# Fitting a nanobody to a helical face of SqdX

This site mixes two kinds of chemistry: oily and aromatic side chains lie along helices, with charges of both signs close beside them. A binder has to cover the first kind while accommodating the second. The target is SqdX from an unclassified Faecalibacterium, possibly a single domain of it, and the binder is a nanobody.

Target sequence: MTVEDRQKCRAALWHWKLIERQTDPRNLSWAQALRRTAAYYERRDPIRAGILKERYRRHRTEEQVLEELHIGRTTYQKANTDLMSTLAVYAAQEGAL

Starting nanobody: QVQLVESGGGLVQPGGSLRLSCAASGFTLSNYDVNWYRQVPGQGLEWVTSITPDDFTLYADSVKGRFTVSRDNPKSTVSLQMNSLKPEDTGVYYCMAVNSENLDVRHWGQGTQVTVSS

Here is the predicted structure of the unmutated complex.
């Protein structure tokens, strides 16, 4: 995953609630990639699903997320990397990357 | 001192145009997502558009096709070109910058008034 692709994935995560409400074809591909990413973790990983909700949908600070999920910074950083990698795979499949 | 300052607001008739500017001082916008919001009378804060460091843009459906956001990293500015303005575009327009590498670093401007009235 390139630096540019990682930045696009981070921007898409951060703007997720806005992207999901758009009808622009560019945003539909990202919206679907984000939906698939959330669905992937919702049934199997409460930490990563919690980060998607608290960090990227609710825009809570990193510290608030660590406290809410009862996780440490190393666990959070690993989970964030996983989220962006999973999103990048789905975004490529949807044609957004 | 870190500041984000909007300018370019004013009174315009329906169908007219305005160009808003958002200028950073004390920091550079090159690593920032820049967001435009508006406070519409009688309503909450409404998102208008966003632009990333790599010029990835997003628009609210209500302004798509009429508004264009752009950035000028050497000048540390972001501009919002607003065309075909409608009375419902009336409000205070704020720019807000979020550091793309540290999402907890956020700066708000003071706002600039846009009034669309015949």
């Amino acid at each position: 995953m390139t630096v540019e692709d990682r930045q696009k994935c981070r921007a898409a995560l951060w703007h997720w609630k806005l992207i999901e409400r758009q009808t622009d074809p560019r945003n539909l591909s990202w919206a679907q990639a984000l939906r698939r990413t959330a669905a992937y973790y919702e049934r199997r990983d409460p930490i990563r699903a919690g980060i998607l909700k608290e960090r990227y949908r609710r825009h809570r600070t990193e510290e608030q997320v660590l406290e809410e999920l009862h996780i440490g910074r190393t666990t959070y950083q690993k989970a964030n990397t996983d989220l962006m990698s999973t999103l990048a795979v789905y975004a490529a499949q949807e044609g957004a990357l | 001192q870190v500041q984000l300052v909007e300018s370019g607001g004013g009174l315009v008739q329906p169908g007219g145009s305005l160009r808003l500017s958002c200028a950073a001082s004390g920091f550079t916008l090159s690593n920032y997502d820049v967001n435009w919001y508006r406070q519409v009378p009688g309503q909450g804060l409404e998102w208008v558009t966003s632009i990333t460091p790599d010029d990835f843009t997003l628009y609210a459906d209500s302004v798509k096709g009429r508004f264009t956001v752009s950035r000028d990293n050497p000048k540390s500015t972001v501009s919002l070109q607003m065309n075909s303005l409608k009375p419902e575009d009336t409000g205070v327009y704020y720019c807000m910058a979020v550091n793309s590498e540290n999402l907890d670093v956020r700066h708000w401007g003071q706002g600039t008034q846009v009034t669309v009235s015949s």

All structures and outcomes here are computed predictions, untested in the laboratory. Numbering runs sequentially along each chain rather than by an antibody scheme. Every edit is to the binder, and each mutant is built on and compared with the template, the best design so far.

## The CDR3 loop

Q: Say we engineer V105→T into the binder. Gain, loss, or no real change in binding?

A: A large predicted loss. V105 has no steady contact with the target, yet the mutant has no reliable docked position. Contacts do not explain this; valine may help shape the loop.

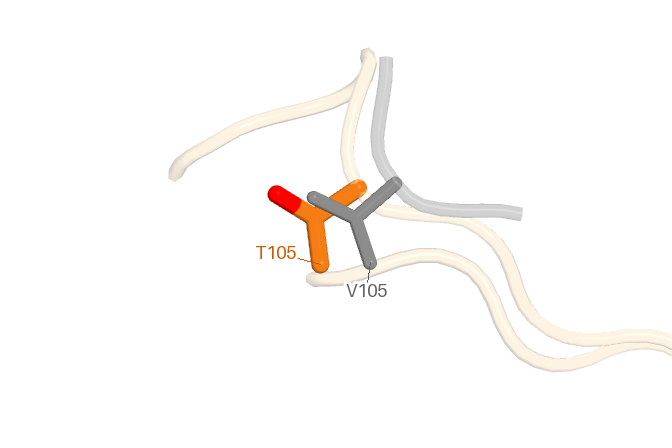
V105→T, with no target residue near enough to draw; close-ups show the old side chain in gray, the new in orange and target residues in blue. Here and below, any dashes link polar atoms that lie close in one sampled model; only those that persist from model to model count as bonds in the text.

Q: Does L103→Y raise, lower or preserve binding?

A: It lowers predicted binding. L103 rests against target W14, whereas the mutant cannot be placed with confidence. A larger, rigid ring may fit poorly there.

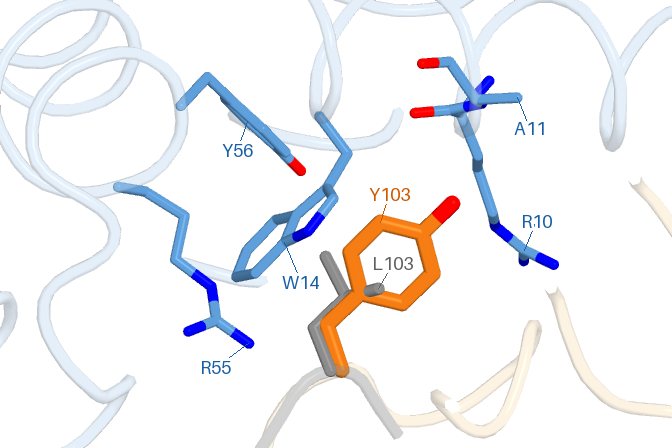
L103→Y beside target R10, W14 and Y56.

Q: Would D104→Y hurt how this binder sticks?

A: Yes, it is predicted to hurt badly. Although near target E62's like charge, D104 forms a salt bridge with target R55, lies against T61 and hydrogen-bonds to E62's backbone. Tyrosine cannot supply the salt bridge, which may be why docking becomes uncertain.

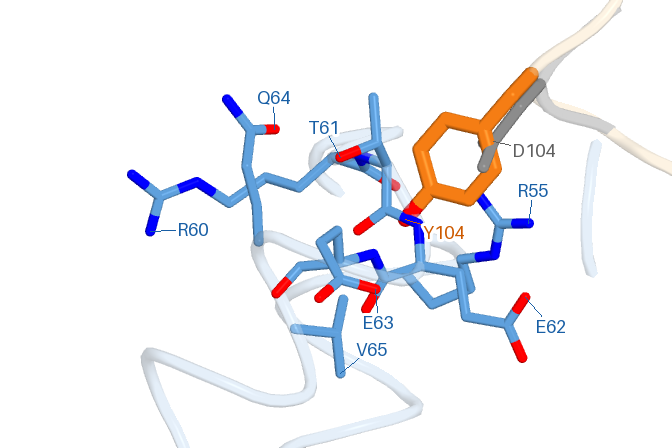
D104→Y, overlaid on the template's pose, near target R55, T61 and E62.

## The loops along the target's first helix

Q: What is the effect of D54→G on binding?

A: Positive, as modelled. In CDR2, D54 sits near target E4, while glycine makes no steady contact, so the edit probably relieves repulsion between acids. Elsewhere, binder E101 gains a salt bridge with target R10 and L103 reaches target Y56, though binder R106 loses a backbone hydrogen bond to target H59. The template now carries G54.

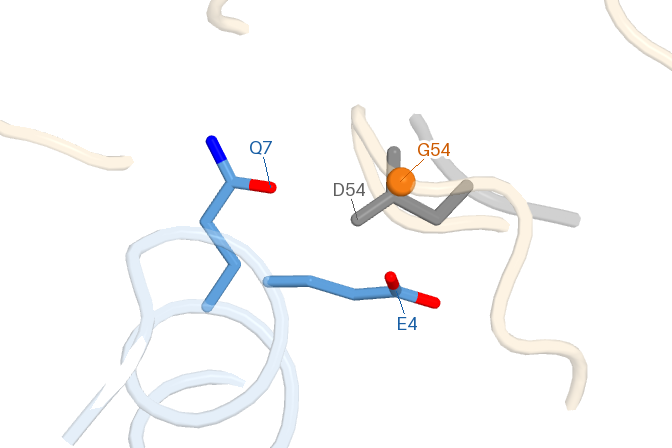
D54→G near target E4 and Q7.

Q: Can you tell me whether L58→R with R106→K improves or worsens binding?

A: The pair greatly worsens predicted binding. L58 in CDR2 covers target H15 and I19, and R106 in CDR3 lies against target W14. The mutant has no dependable pose. Putting a charge on the oily patch may be costly, but either edit could be responsible.

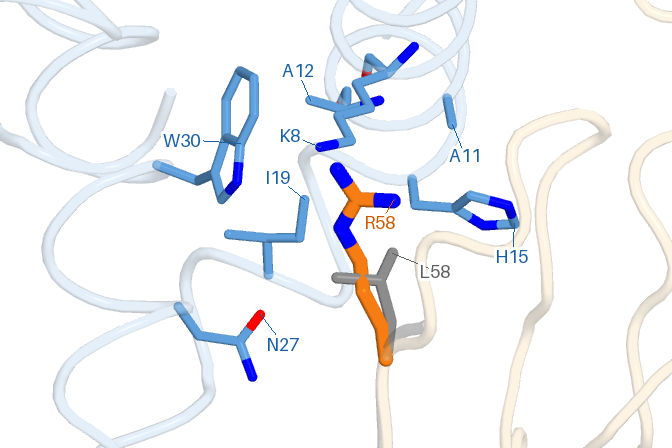
L58→R, overlaid on the template's pose, near target H15, I19 and W30.

Q: Could D33→W with G54→D give the binder a tighter hold?

A: No, the predicted hold is far looser. In CDR1, D33 only grazes target A11 and H15, while tryptophan presses on both, plus R10 and W14. However, D54 returns, now against target E4. The restored acid may outweigh the added packing, or tryptophan may be too bulky.

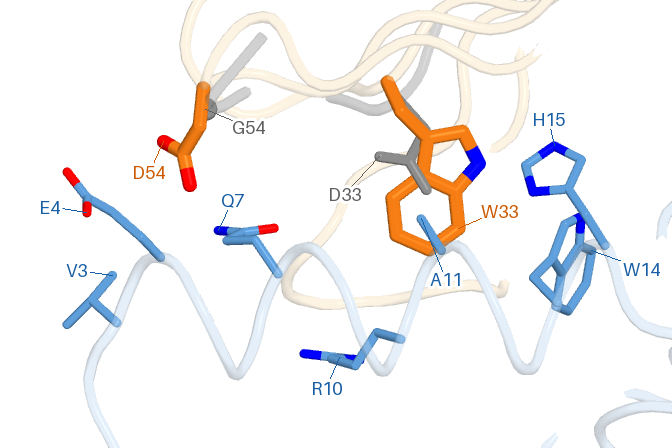
D33→W and G54→D, with target E4, R10, A11, W14 and H15.

Q: Suppose we introduce S100→N and D104→N. Gain, loss, or no real change?

A: A large computed loss. Binder S100 makes a backbone hydrogen bond with target R10, and D104 pairs with target R55. No trustworthy pose emerges for the mutant. Neutralizing position 104 is a plausible cause, though the two edits cannot be separated.

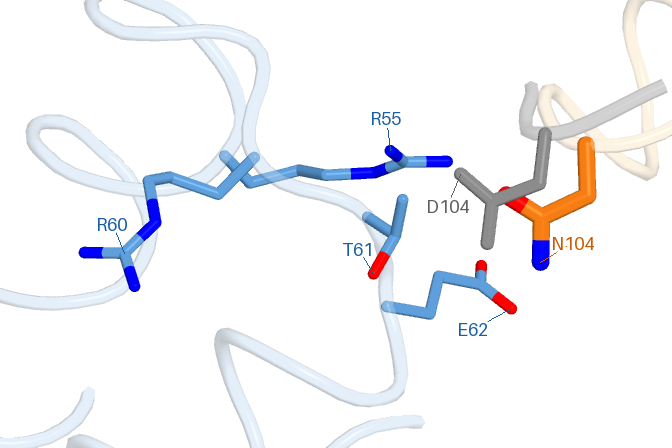
D104→N near target R55, T61 and E62.

Q: Do D33→F and T52→L together raise, lower or preserve binding?

A: They raise predicted binding. F33 replaces a glancing contact with packing against target R10, A11, W14 and H15. In CDR2, L52 keeps threonine's contact with target A11 and adds H15. Binder R106 also regains its bond to target H59. Fuller nonpolar coverage of the helix probably helps, and both edits enter the template with the credit shared.

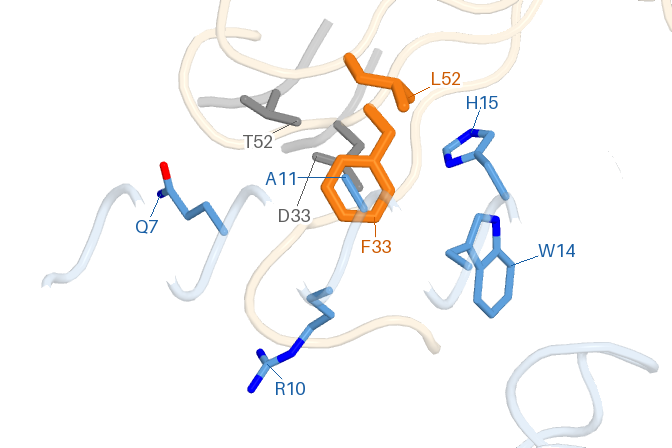
D33→F and T52→L against target R10, A11, W14 and H15.

## The CDR2 strand and the middle of the interface

Q: Would T57→A weaken the binder's grip?

A: Yes, it is expected to. T57 merely brushes target R26 and N27, and alanine brushes only R26. Such light contacts explain little; threonine's branched side chain may steady the strand.

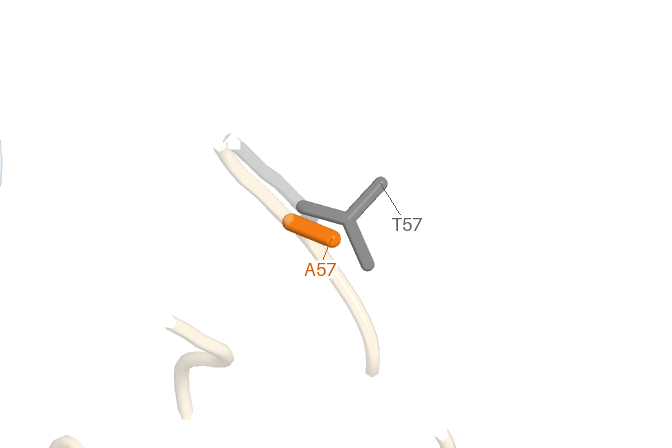
T57→A, with the old binder overlaid on the new pose and no target residue near enough to draw.

Q: What is the effect of F33→S with N35→R?

A: Negative, by prediction. Serine gives up F33's broad packing and only skims target A11 and H15. In CDR1, R35 keeps asparagine's hydrogen bond to target H15 and also leans on it. That apparently fails to replace the ring, though arginine may carry its own cost.

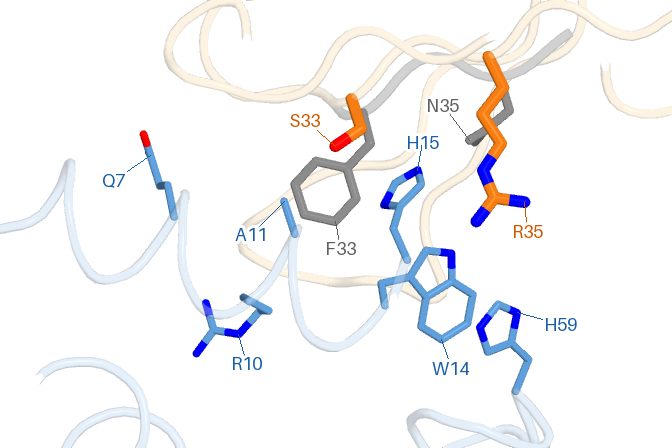
F33→S and N35→R near target A11, W14 and H15.

Q: Does L58→Q improve or worsen binding?

A: It sharply worsens modelled binding. Leucine sits against target H15, I19 and Q22, whereas glutamine makes only faint contact with H15, I19 and N27. This single edit suggests that the patch needs a snug hydrophobic side chain.

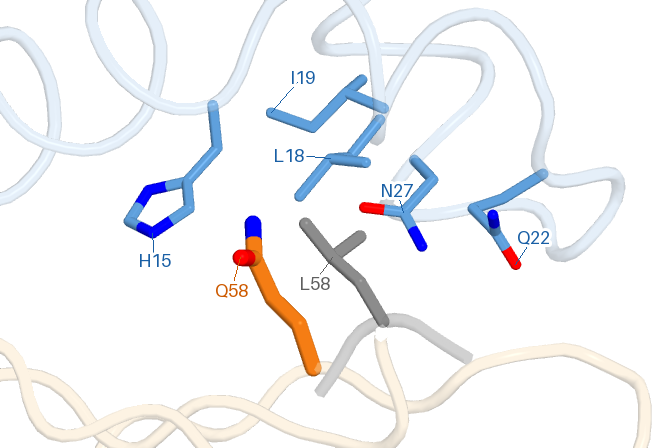
L58→Q near target H15, I19, Q22 and N27.

Q: Could E101→Y with D104→E tighten the hold?

A: No, a looser hold is predicted. Y101 trades the salt bridge with target R10 for packing on target V3 and Q7 and a hydrogen bond to Q7. E104 still pairs with target R55 but loses the T61 contact and the bond to E62's backbone. Some binder packing on target R10, W14 and Y56 also disappears. Either edit could account for the decline.

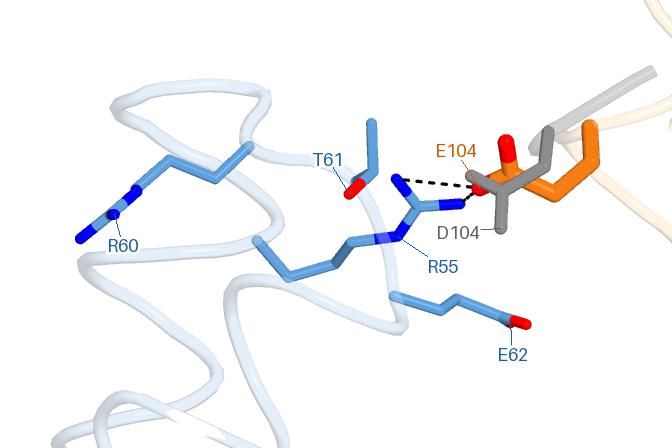
D104→E near target R55, T61 and E62.

## The CDR2 turn and neighboring contacts

Q: Say we put P53→V into the binder. Gain, loss, or no real change?

A: A large predicted gain. Proline contacts target Q7 and A11, while valine contacts Q7 and K8. Binder F56 gains target A11 and A12, and framework W47 gains target R21, although F33 leaves target W14, F56 leaves R26 and L103 leaves Y56. Removing proline's constraint may let CDR2 settle better along the helix. V53 joins the template.

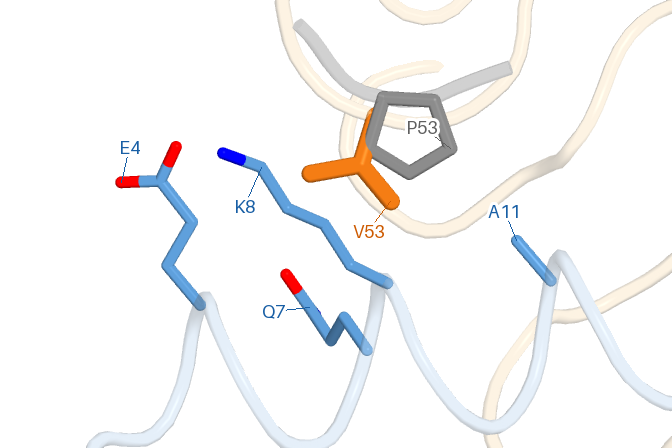
P53→V beside target Q7, K8 and A11.

Q: Do F33→R and D104→A raise, lower or preserve binding?

A: They lower predicted binding steeply. The edits remove both the ring lying on target R10, A11 and H15 and the acid paired with target R55, and the mutant's placement is unresolved. Arginine might also repel target R10, but neither edit is isolated.

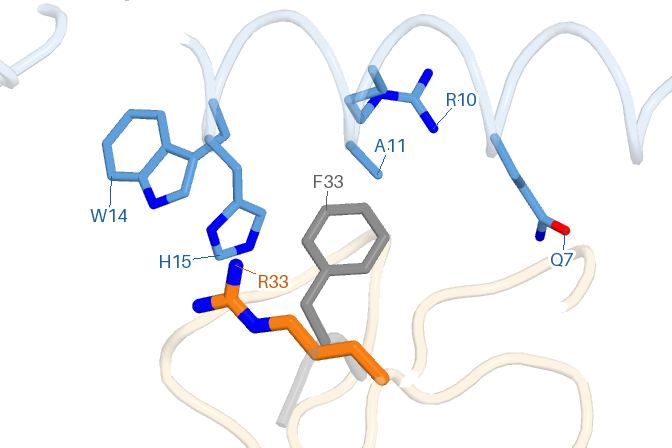
F33→R near target R10, A11 and H15.

Q: Would L58→P with S100→N hurt binding?

A: Yes, severely, according to the prediction. P58 keeps only target Q22, abandoning H15 and I19, and binder T57 loses a backbone hydrogen bond to target N27. N100 retains the backbone bond to target R10. The glutamine mutant points toward position 58 as the cause, without clearing N100.

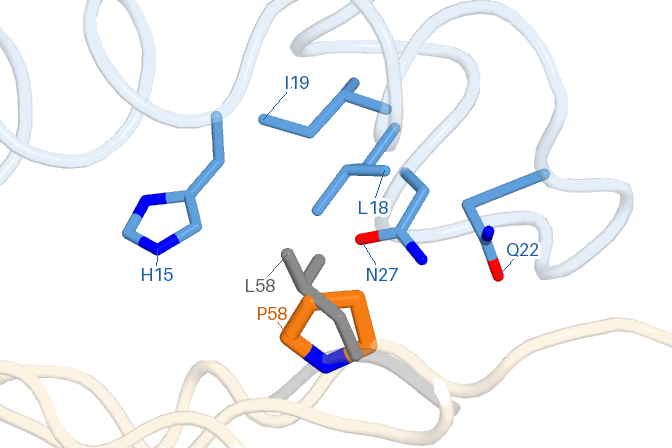
L58→P near target H15, I19 and Q22.

## The polar rim

Q: What is the effect of Y59→R?

A: Neutral, as computed. This CDR2 position keeps its backbone hydrogen bond with target Q22, and arginine adds a salt bridge with target D24. Exposed charge pairs often gain little over contact with water, which may apply here. The template keeps Y59.

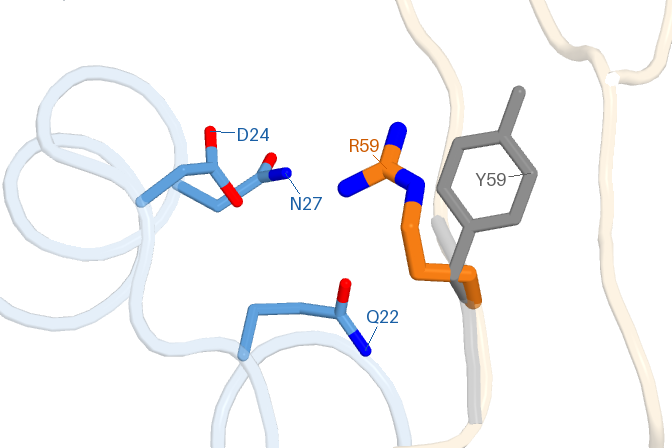
Y59→R near target Q22 and D24.

Q: Can you tell me whether E101→D improves or worsens binding?

A: Neither; it looks neutral in the model. Both acids form a salt bridge with target R10, whose flexible side chain probably accommodates either length. The template keeps E101.

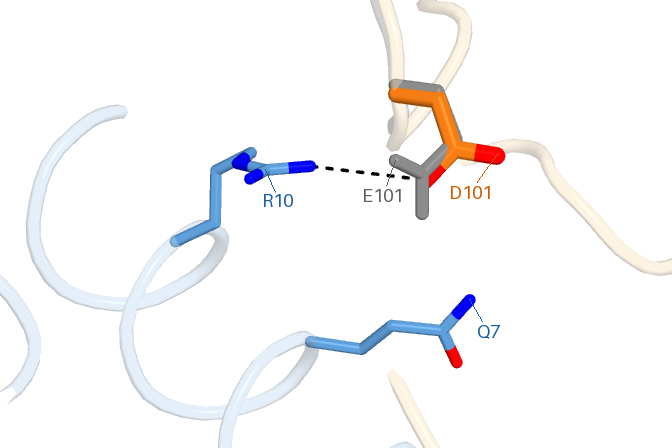
E101→D near target Q7 and R10.

## The whole interface

The best design carries D33→F, T52→L, P53→V and D54→G. Its modelled interface is confident, and its predicted binding is far better than the starting nanobody's.

Final nanobody: QVQLVESGGGLVQPGGSLRLSCAASGFTLSNYFVNWYRQVPGQGLEWVTSILVGDFTLYADSVKGRFTVSRDNPKSTVSLQMNSLKPEDTGVYYCMAVNSENLDVRHWGQGTQVTVSS

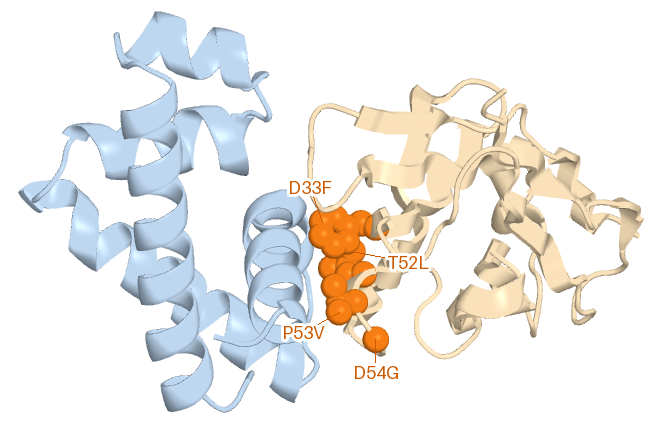
The final complex, with the target pale blue, the binder pale orange and side chains that differ from the start as orange spheres.

The predictions favor nonpolar coverage of the target's first helix: binder F33 and L52 together over target A11 and H15, V53 against Q7 and K8, and L58 over H15 and I19. Binder F56 and W47 extend that surface, while L103 and R106 lie against target W14.

Around this core, they favor the short acid D104 facing target R55, with either acid at binder position 101 facing target R10. An added salt bridge to target D24 offers no clear predicted benefit.

They argue against an acid at binder position 54 near target E4, proline at 53, a polar side chain at 58, and tyrosine at 103 or 104. They also favor keeping binder V105 and T57, whose value is not evident from their side-chain contacts.